The target was a MoaD/ThiS family protein from Candidatus Methanomassiliicoccus intestinalis, or possibly one domain of it. Its site for an 84-residue minibinder spanned strands, a proline-containing loop and the C-terminal tail, with charged residues around the edge.

Target sequence: MMINVQHESKTEKICLDEGSTAENLLSCMGLMPDAYIVLKGKLPIPIDCILSEGDSIKLIKVASGG

Starting binder: GEEGEIELYIEIDLDDDDPTATIEVYNEDEEDVKRVISRALRYASRYYEDIEENVTKLIIIVTENGIRIEFYTENGTYTYTINQ

Backbone model:
């Protein structure tokens, strides 16, 4: 399954097993799940959400205010 | 009180070019924060699907008594409250 990912103004395709979640995507990219919000299109999704072939994902680095 | 003390605040700016996100934690164990965020986003995702306007900002406030979700659009604000 191929996912289109935008991270830090770069876009890349990531290959994942069928049934993979947003958390699996983050782990595959070596990113900490607690440091990102995952957008599917403009829809923020929980990290246990299952991804689909050809999904367009944008990763937002979380800024902590306290 | 109606809302109780704030435990978690999430703000997502859905700017088309440069979306940003802030999460503030006030009164949650670190282990529970991940689970609470996921639950809150699951509610937000479900409600977002019913909004047929362009959403520009999302605010989620988790308190001891529930979750408040606010979607901001050019035409106004949609507010959803989940009581626990």
């Amino acid at each position: 399954m191929m996912i289109n990912v935008q991270h830090e103004s770069k876009t890349e395709k990531i290959c994942l097993d069928e049934g993979s979640t947003a958390e699996n995507l983050l782990s595959c990219m070596g990113l900490m799940p607690d440091a990102y919000i995952v957008l599917k299109g403009k829809l923020p999704i929980p990290i246990d959400c299952i991804l689909s072939e050809g999904d367009s994902i944008k990763l937002i680095k979380v800024a902590s205010g306290g | 009180g109606e809302e109780g003390e704030i435990e978690l605040y999430i703000e997502i700016d859905l700017d088309d070019d440069d979306p940003t996100a802030t999460i503030e934690v006030y009164n949650e164990d670190e282990e529970d924060v991940k689970r609470v965020i996921s639950r809150a986003l699951r509610y937000a995702s479900r409600y977002y699907e019913d909004i047929e306007e362009n959403v520009t900002k999302l605010i989620i406030i988790v308190t001891e008594n529930g979750i408040r979700i606010e979607f901001y659009t050019e035409n106004g604000t949609y507010t959803y409250t989940i009581n626990q």

Nothing was measured in a lab: all structures were predicted, and each effect was judged from the computed interface. Every round mutated the parent sequence, meaning the best binder so far, and was compared with it. Residues belong to the binder unless marked as the target's.

Round 1 tried L14F+I23P+S38D. L14, in a loop, lay against target L39 and K42 and hydrogen-bonded to K42 through its backbone. I23, on strand 2, touched target V62 and paired backbones with target A63, while helix residue S38 grazed target P46 and I47. By the model, the variant was less likely to bind. D38 gained a hydrogen bond to the target I47 backbone, but F14 and P23 lost their backbone bonds. Proline lacks an amide hydrogen, so it probably disrupted the strand pairing.

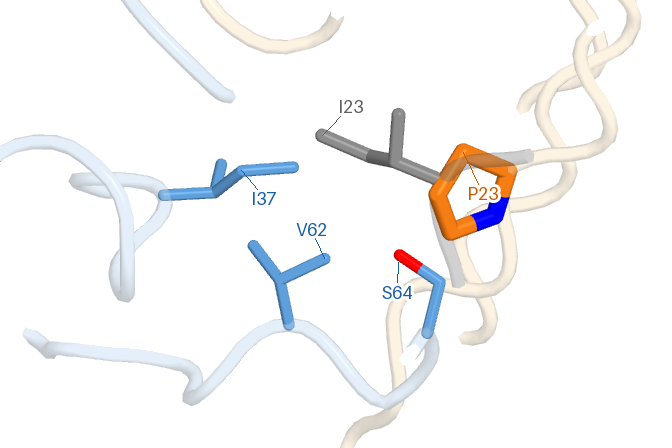
I23P beside target I37, V62 and S64, with the old side chain gray, the new one orange and the target's residues blue. The close-ups each come from a single predicted structure, whose polar contacts are dashed; the text counts only contacts that most of the models share.

Round 2 introduced P19W+A21F. Loop residue P19 rested on target L39, K58 and I60, and A21 sat against target I37 and I60 while pairing with target A63. Predicted binding became far less likely, and the model could not place the binder with confidence. One or both large rings may have overfilled this close-fitting surface.

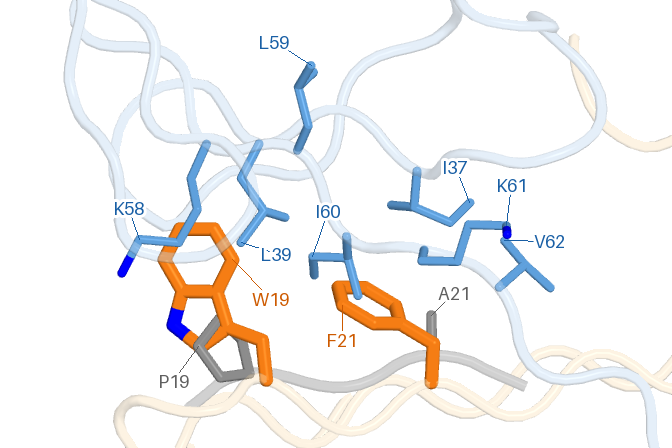
P19W+A21F laid onto the earlier design's pose, near target I37, L39, K58 and I60.

In round 3, I12L+E24R+S45A altered a strand 1 contact with target P44, a faint strand 2 contact with target G65, and a helix serine that touched target L43 and hydrogen-bonded to the target P44 backbone. The model rated this version less likely to bind. L12 additionally reached target I37, but A45 had no hydroxyl to donate, and I23 stopped pairing with target A63. Either loss could have contributed.

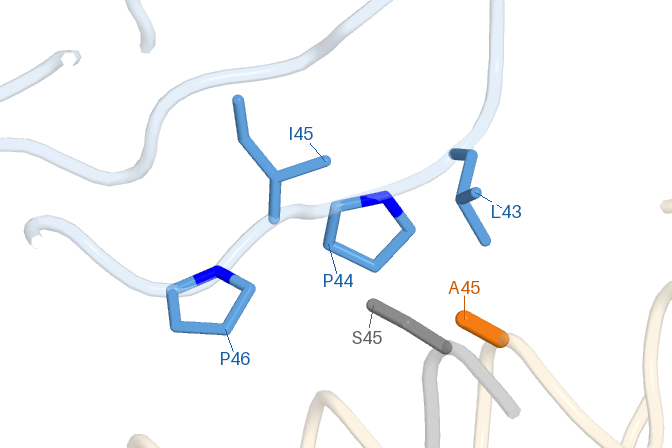
S45A beside target L43, P44, I45 and P46.

Round 4 combined L14G+K34R+L41M. L14 covered target L39 and K42; on the helix, K34 formed a salt bridge with target E23 and L41 leaned on target I45 and P46. The modelled chance of binding fell. The binder shifted, with R34 meeting target D34, M41 moving to target P44 and A21 losing its strand pairing. G14 kept only its backbone bond, so the missing leucine may have let the binder slide.

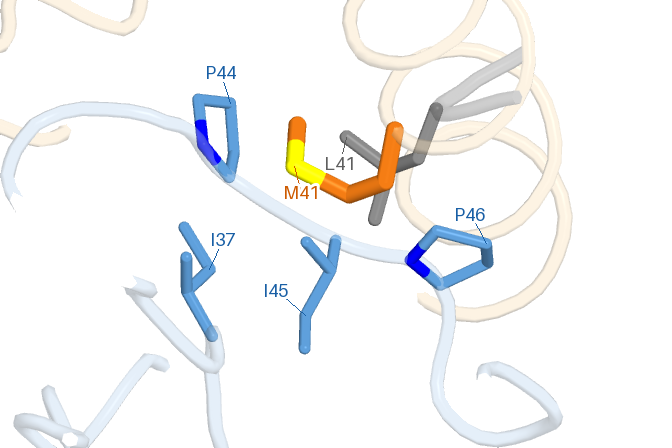
L41M near target I37, P44, I45 and P46.

Round 5 made I23L+K34R, changing the strand residue paired with target A63 and the lysine bridging to target E23. This pair was more likely to bind, by the model, and became the parent sequence. L23 paired with both A63 and G65 of the target, and R34 kept the salt bridge while lying against target P33. Longer strand pairing and arginine's broader reach plausibly helped, even though S45 lost its contacts.

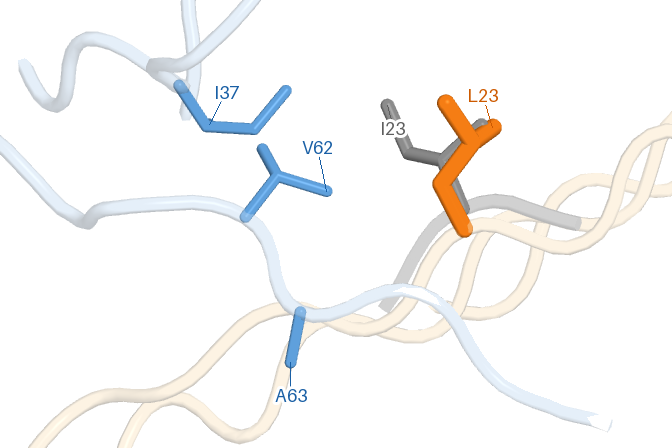
I23L beside target I37, V62 and A63.

Round 6 tested P19F+R42E+V55S. P19 touched target L39 and I60, helix residue R42 bridged to target D48, and loop residue V55 met target L43. The model found binding much less likely and gave no reliable arrangement. Possible causes included another bulky ring at position 19, an acid facing target D48, and a lost hydrophobic contact.

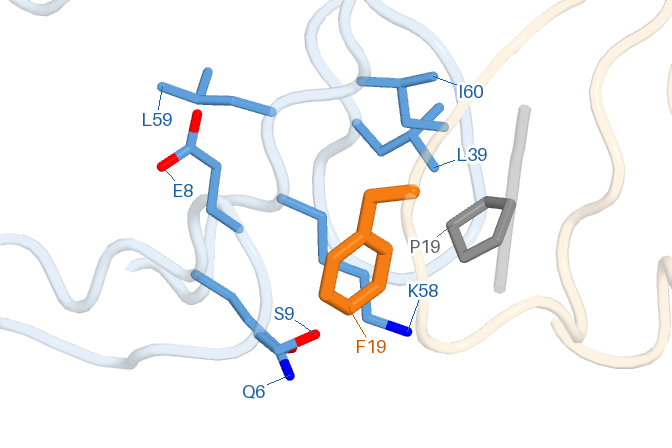
P19F near target L39, K58 and I60.

Round 7 brought I12M+E24P+Y48P. I12 contacted target P44, E24 lay on target G65, and helix residue Y48 covered target L43 and P44, hydrogen-bonding to the latter's backbone. The predicted likelihood of binding dropped sharply, with no trustworthy complex. Prolines in a strand and a helix probably disturbed the backbone, obscuring any effect of M12.

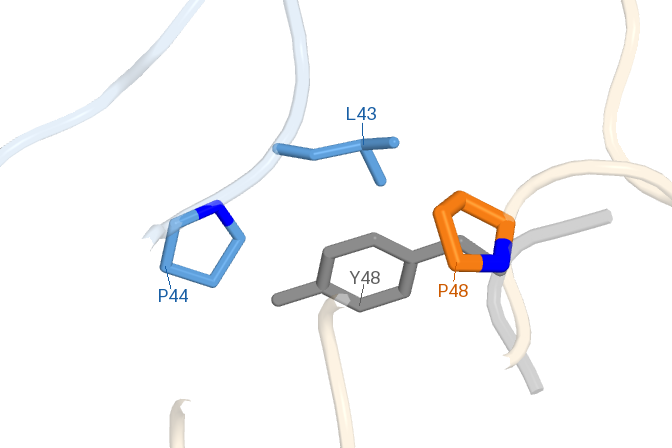
Y48P beside target L43 and P44.

For round 8 the mutations were I10L+E24Y+S45M. Neither I10, on strand 1, nor S45 had a steady partner, while E24 touched target G65. The model judged the result more likely to bind, making it the new parent sequence. L10 brushed target I37, Y24 rested on target G65, and M45 spread over target L43, I45 and P46. A flexible nonpolar side chain seemed to suit that hydrophobic loop, although its share of the gain was not isolated.

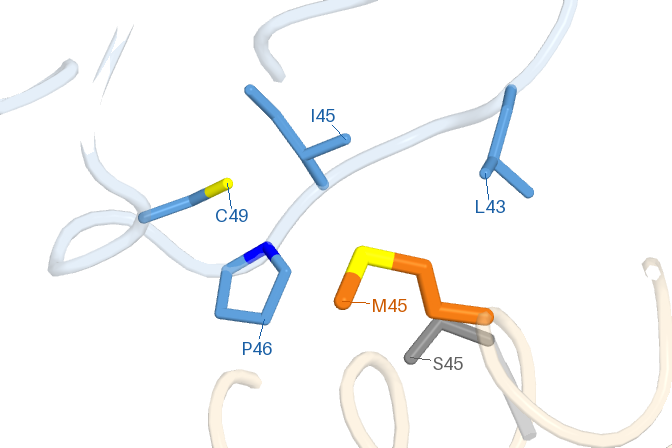
S45M among target L43, I45, P46 and C49.

Round 9 applied D16E+L23I+N54E. Loop residue D16 had a salt bridge to target K42 and a backbone bond to target K58, L23 paired with the target's tail, and loop residue N54 skimmed target K42. By the model, binding was about equally likely, so the parent sequence stayed. E16 lost the salt bridge as E54 formed one, perhaps compensating. I23 kept the pairing with target A63 and G65, which therefore did not require leucine.

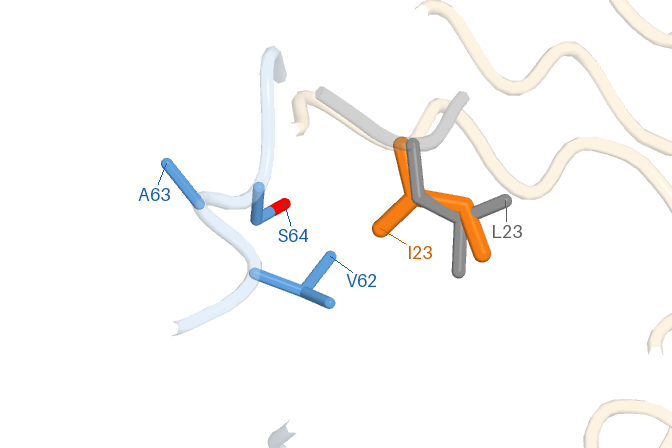
L23I beside target V62, A63 and S64.

Round 10 tried R42K+L58M. R42 touched target P46 and bridged to target D48, and L58, on strand 3, sat against target P44. The computed chance of binding hardly moved, and neither mutation was kept. Both new residues reproduced the old contacts, suggesting that positive charge at 42 and nonpolar bulk at 58 mattered more than exact shape.

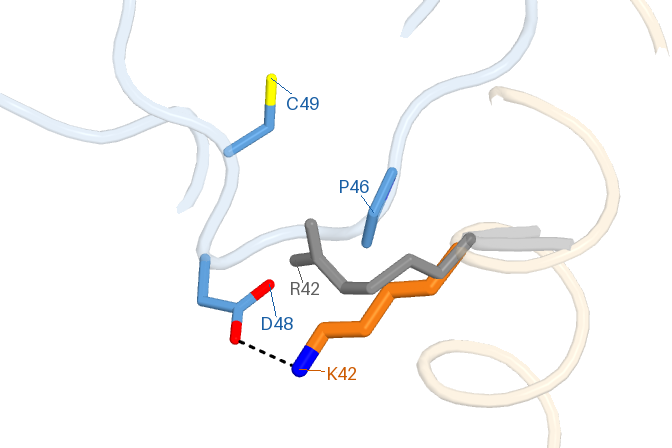
R42K near target P46, D48 and C49.

In round 11, T22V+L41V changed a strand 2 threonine that grazed target A63, S64 and G65, and the leucine lying across target P44, I45 and P46. The variant was far less likely to bind, according to the model. V41 kept the same partners and V22 remained peripheral, though A21 lost target I37. These contacts did not explain so large a drop; valine's shorter reach and poor fit in helices may have mattered at 41.

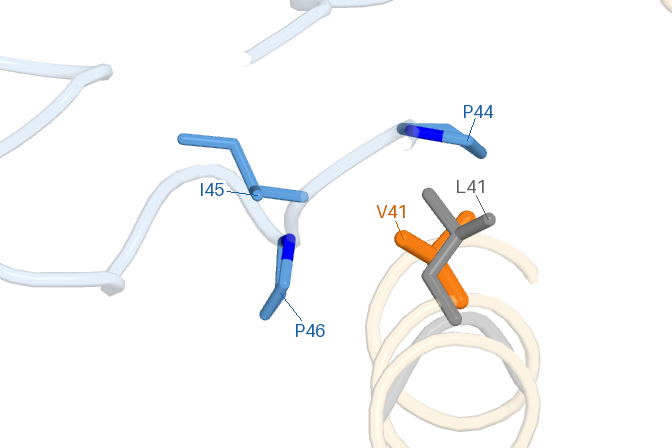
L41V beside target P44, I45 and P46.

Round 12 paired A44V+L58R. Helix residue A44 had no steady target contact, and L58 touched target P44. The model made binding far less likely. Both new side chains met target P44, and R58 hydrogen-bonded to the target K42 backbone, but L14 lost its own bond to that residue. Crowding, or a charge in this nonpolar cluster, could have outweighed the added contacts.

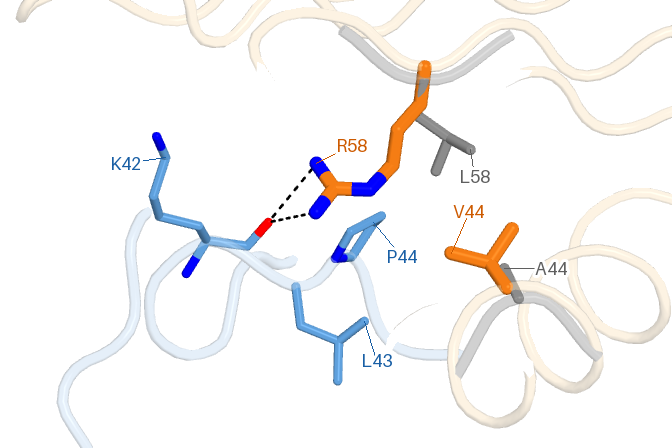
L58R and A44V near target K42, L43 and P44.

Round 13 introduced E30R+S38Q+N54D. Loop residue E30 had no stable partner, S38 only brushed target P46 and I47, and N54 only brushed target K42. Binding became more likely, by the model, and all three mutations entered the parent sequence. Q38 lay against target I47 and hydrogen-bonded to its backbone, whereas R30 and D54 made no steady contact. Glutamine's reach and amide offered the most direct explanation, though indirect effects of the others remained possible.

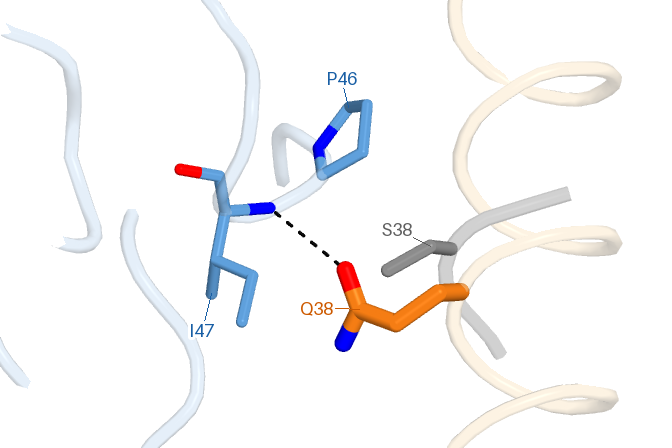
S38Q beside target P46 and I47.

Round 14 made D16E+T22I, at the aspartate bridging to target K42 and the threonine skimming the target's tail. The predicted likelihood of binding was essentially unchanged, and the parent sequence stood. E16 again lost the salt bridge, now with no replacement, so that bridge appeared dispensable. I22 stayed peripheral, and its tolerance cast more suspicion on L41V in round 11.

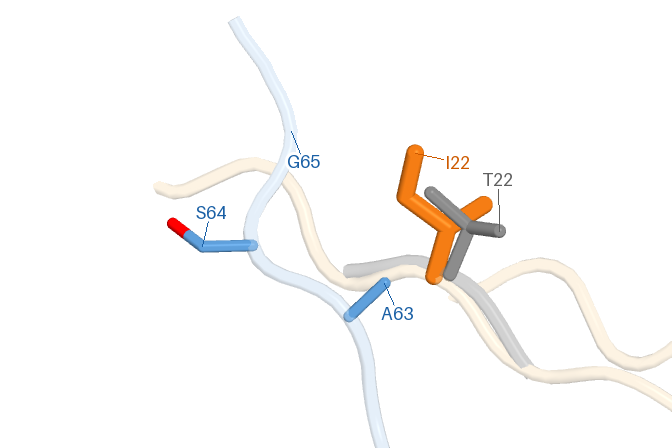
T22I near target A63, S64 and G65.

Round 15 tested Y24K+Q38M+L58S. Y24 rested on target G65, Q38 hydrogen-bonded to the target I47 backbone, and L58 met target P44. By the model, this combination was much less likely to bind. K24 still touched target G65 and M38 lay on target I47 and D48, but the hydrogen bond was gone, and S58 lost steady contact. Both losses were plausible causes.

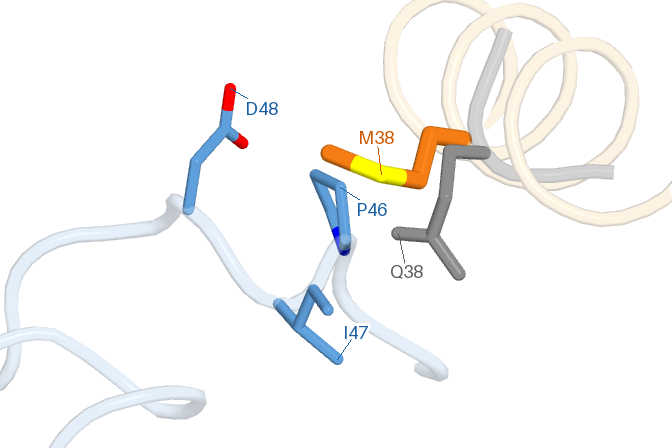
Q38M beside target P46, I47 and D48.

Round 16 combined L10Q+L14F+Y24D. L10 grazed target I37, L14 nestled among target L39, K42 and P44, and Y24 lay on target G65. The modelled likelihood of binding fell steeply. As in round 1, F14 lacked the backbone bond to target K42, hinting that the ring fitted poorly. D24 gained a hydrogen bond to the target G65 backbone, but polar Q10 may have been costly beside hydrophobic target I37 and V62.

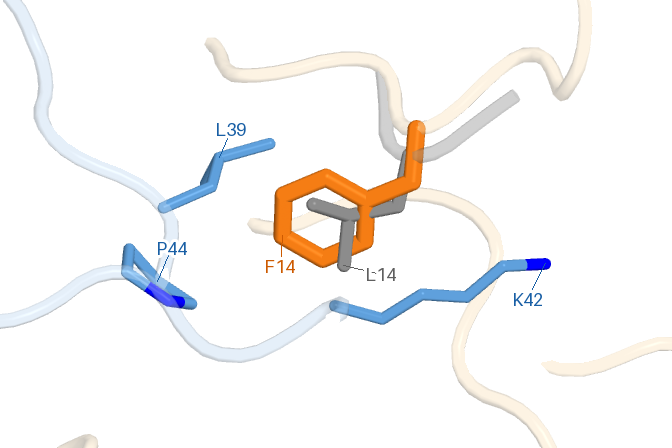
L14F near target L39, K42 and P44.

The best design was the round 13 sequence, carrying I10L+I23L+E24Y+E30R+K34R+S38Q+S45M+N54D. It had a confidently predicted interface and, by the model, was far more likely to bind than the starting binder.

Final binder: GEEGEIELYLEIDLDDDDPTATLYVYNEDREDVRRVIQRALRYAMRYYEDIEEDVTKLIIIVTENGIRIEFYTENGTYTYTINQ

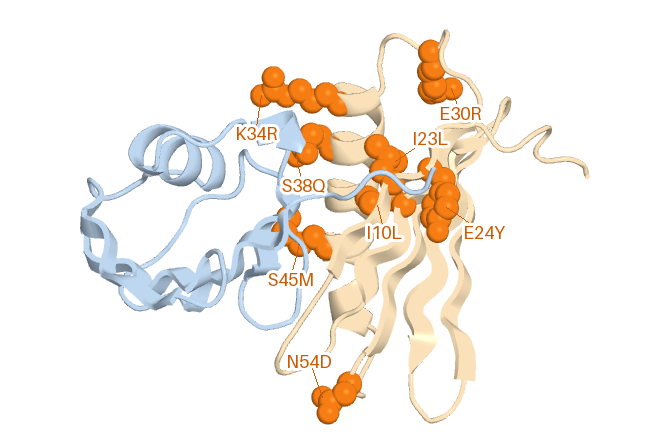
The whole final complex, with the target pale blue, the binder pale orange and side chains that differ from the start as orange spheres.

For this target, the predictions favored a binder strand whose positions 21 and 23 paired backbones with target A63 and G65, with leucine or isoleucine at 23 and small P19 and A21 against target I60. They favored nonpolar side chains around the target's L43 to P46 loop, supplied by I12, L14, L41, M45, Y48 and leucine or methionine at 58. At the rim, they favored R34 facing target E23 and D34, a positive residue at 42 facing target D48, and Q38 reaching the target I47 backbone. Although these effects came from combined mutations, the predictions argued against new prolines in the strand or helix, large rings at 14, 19 or 21, shortening L14 or L41, an acid at 42, and polar or charged residues at 10 or 58.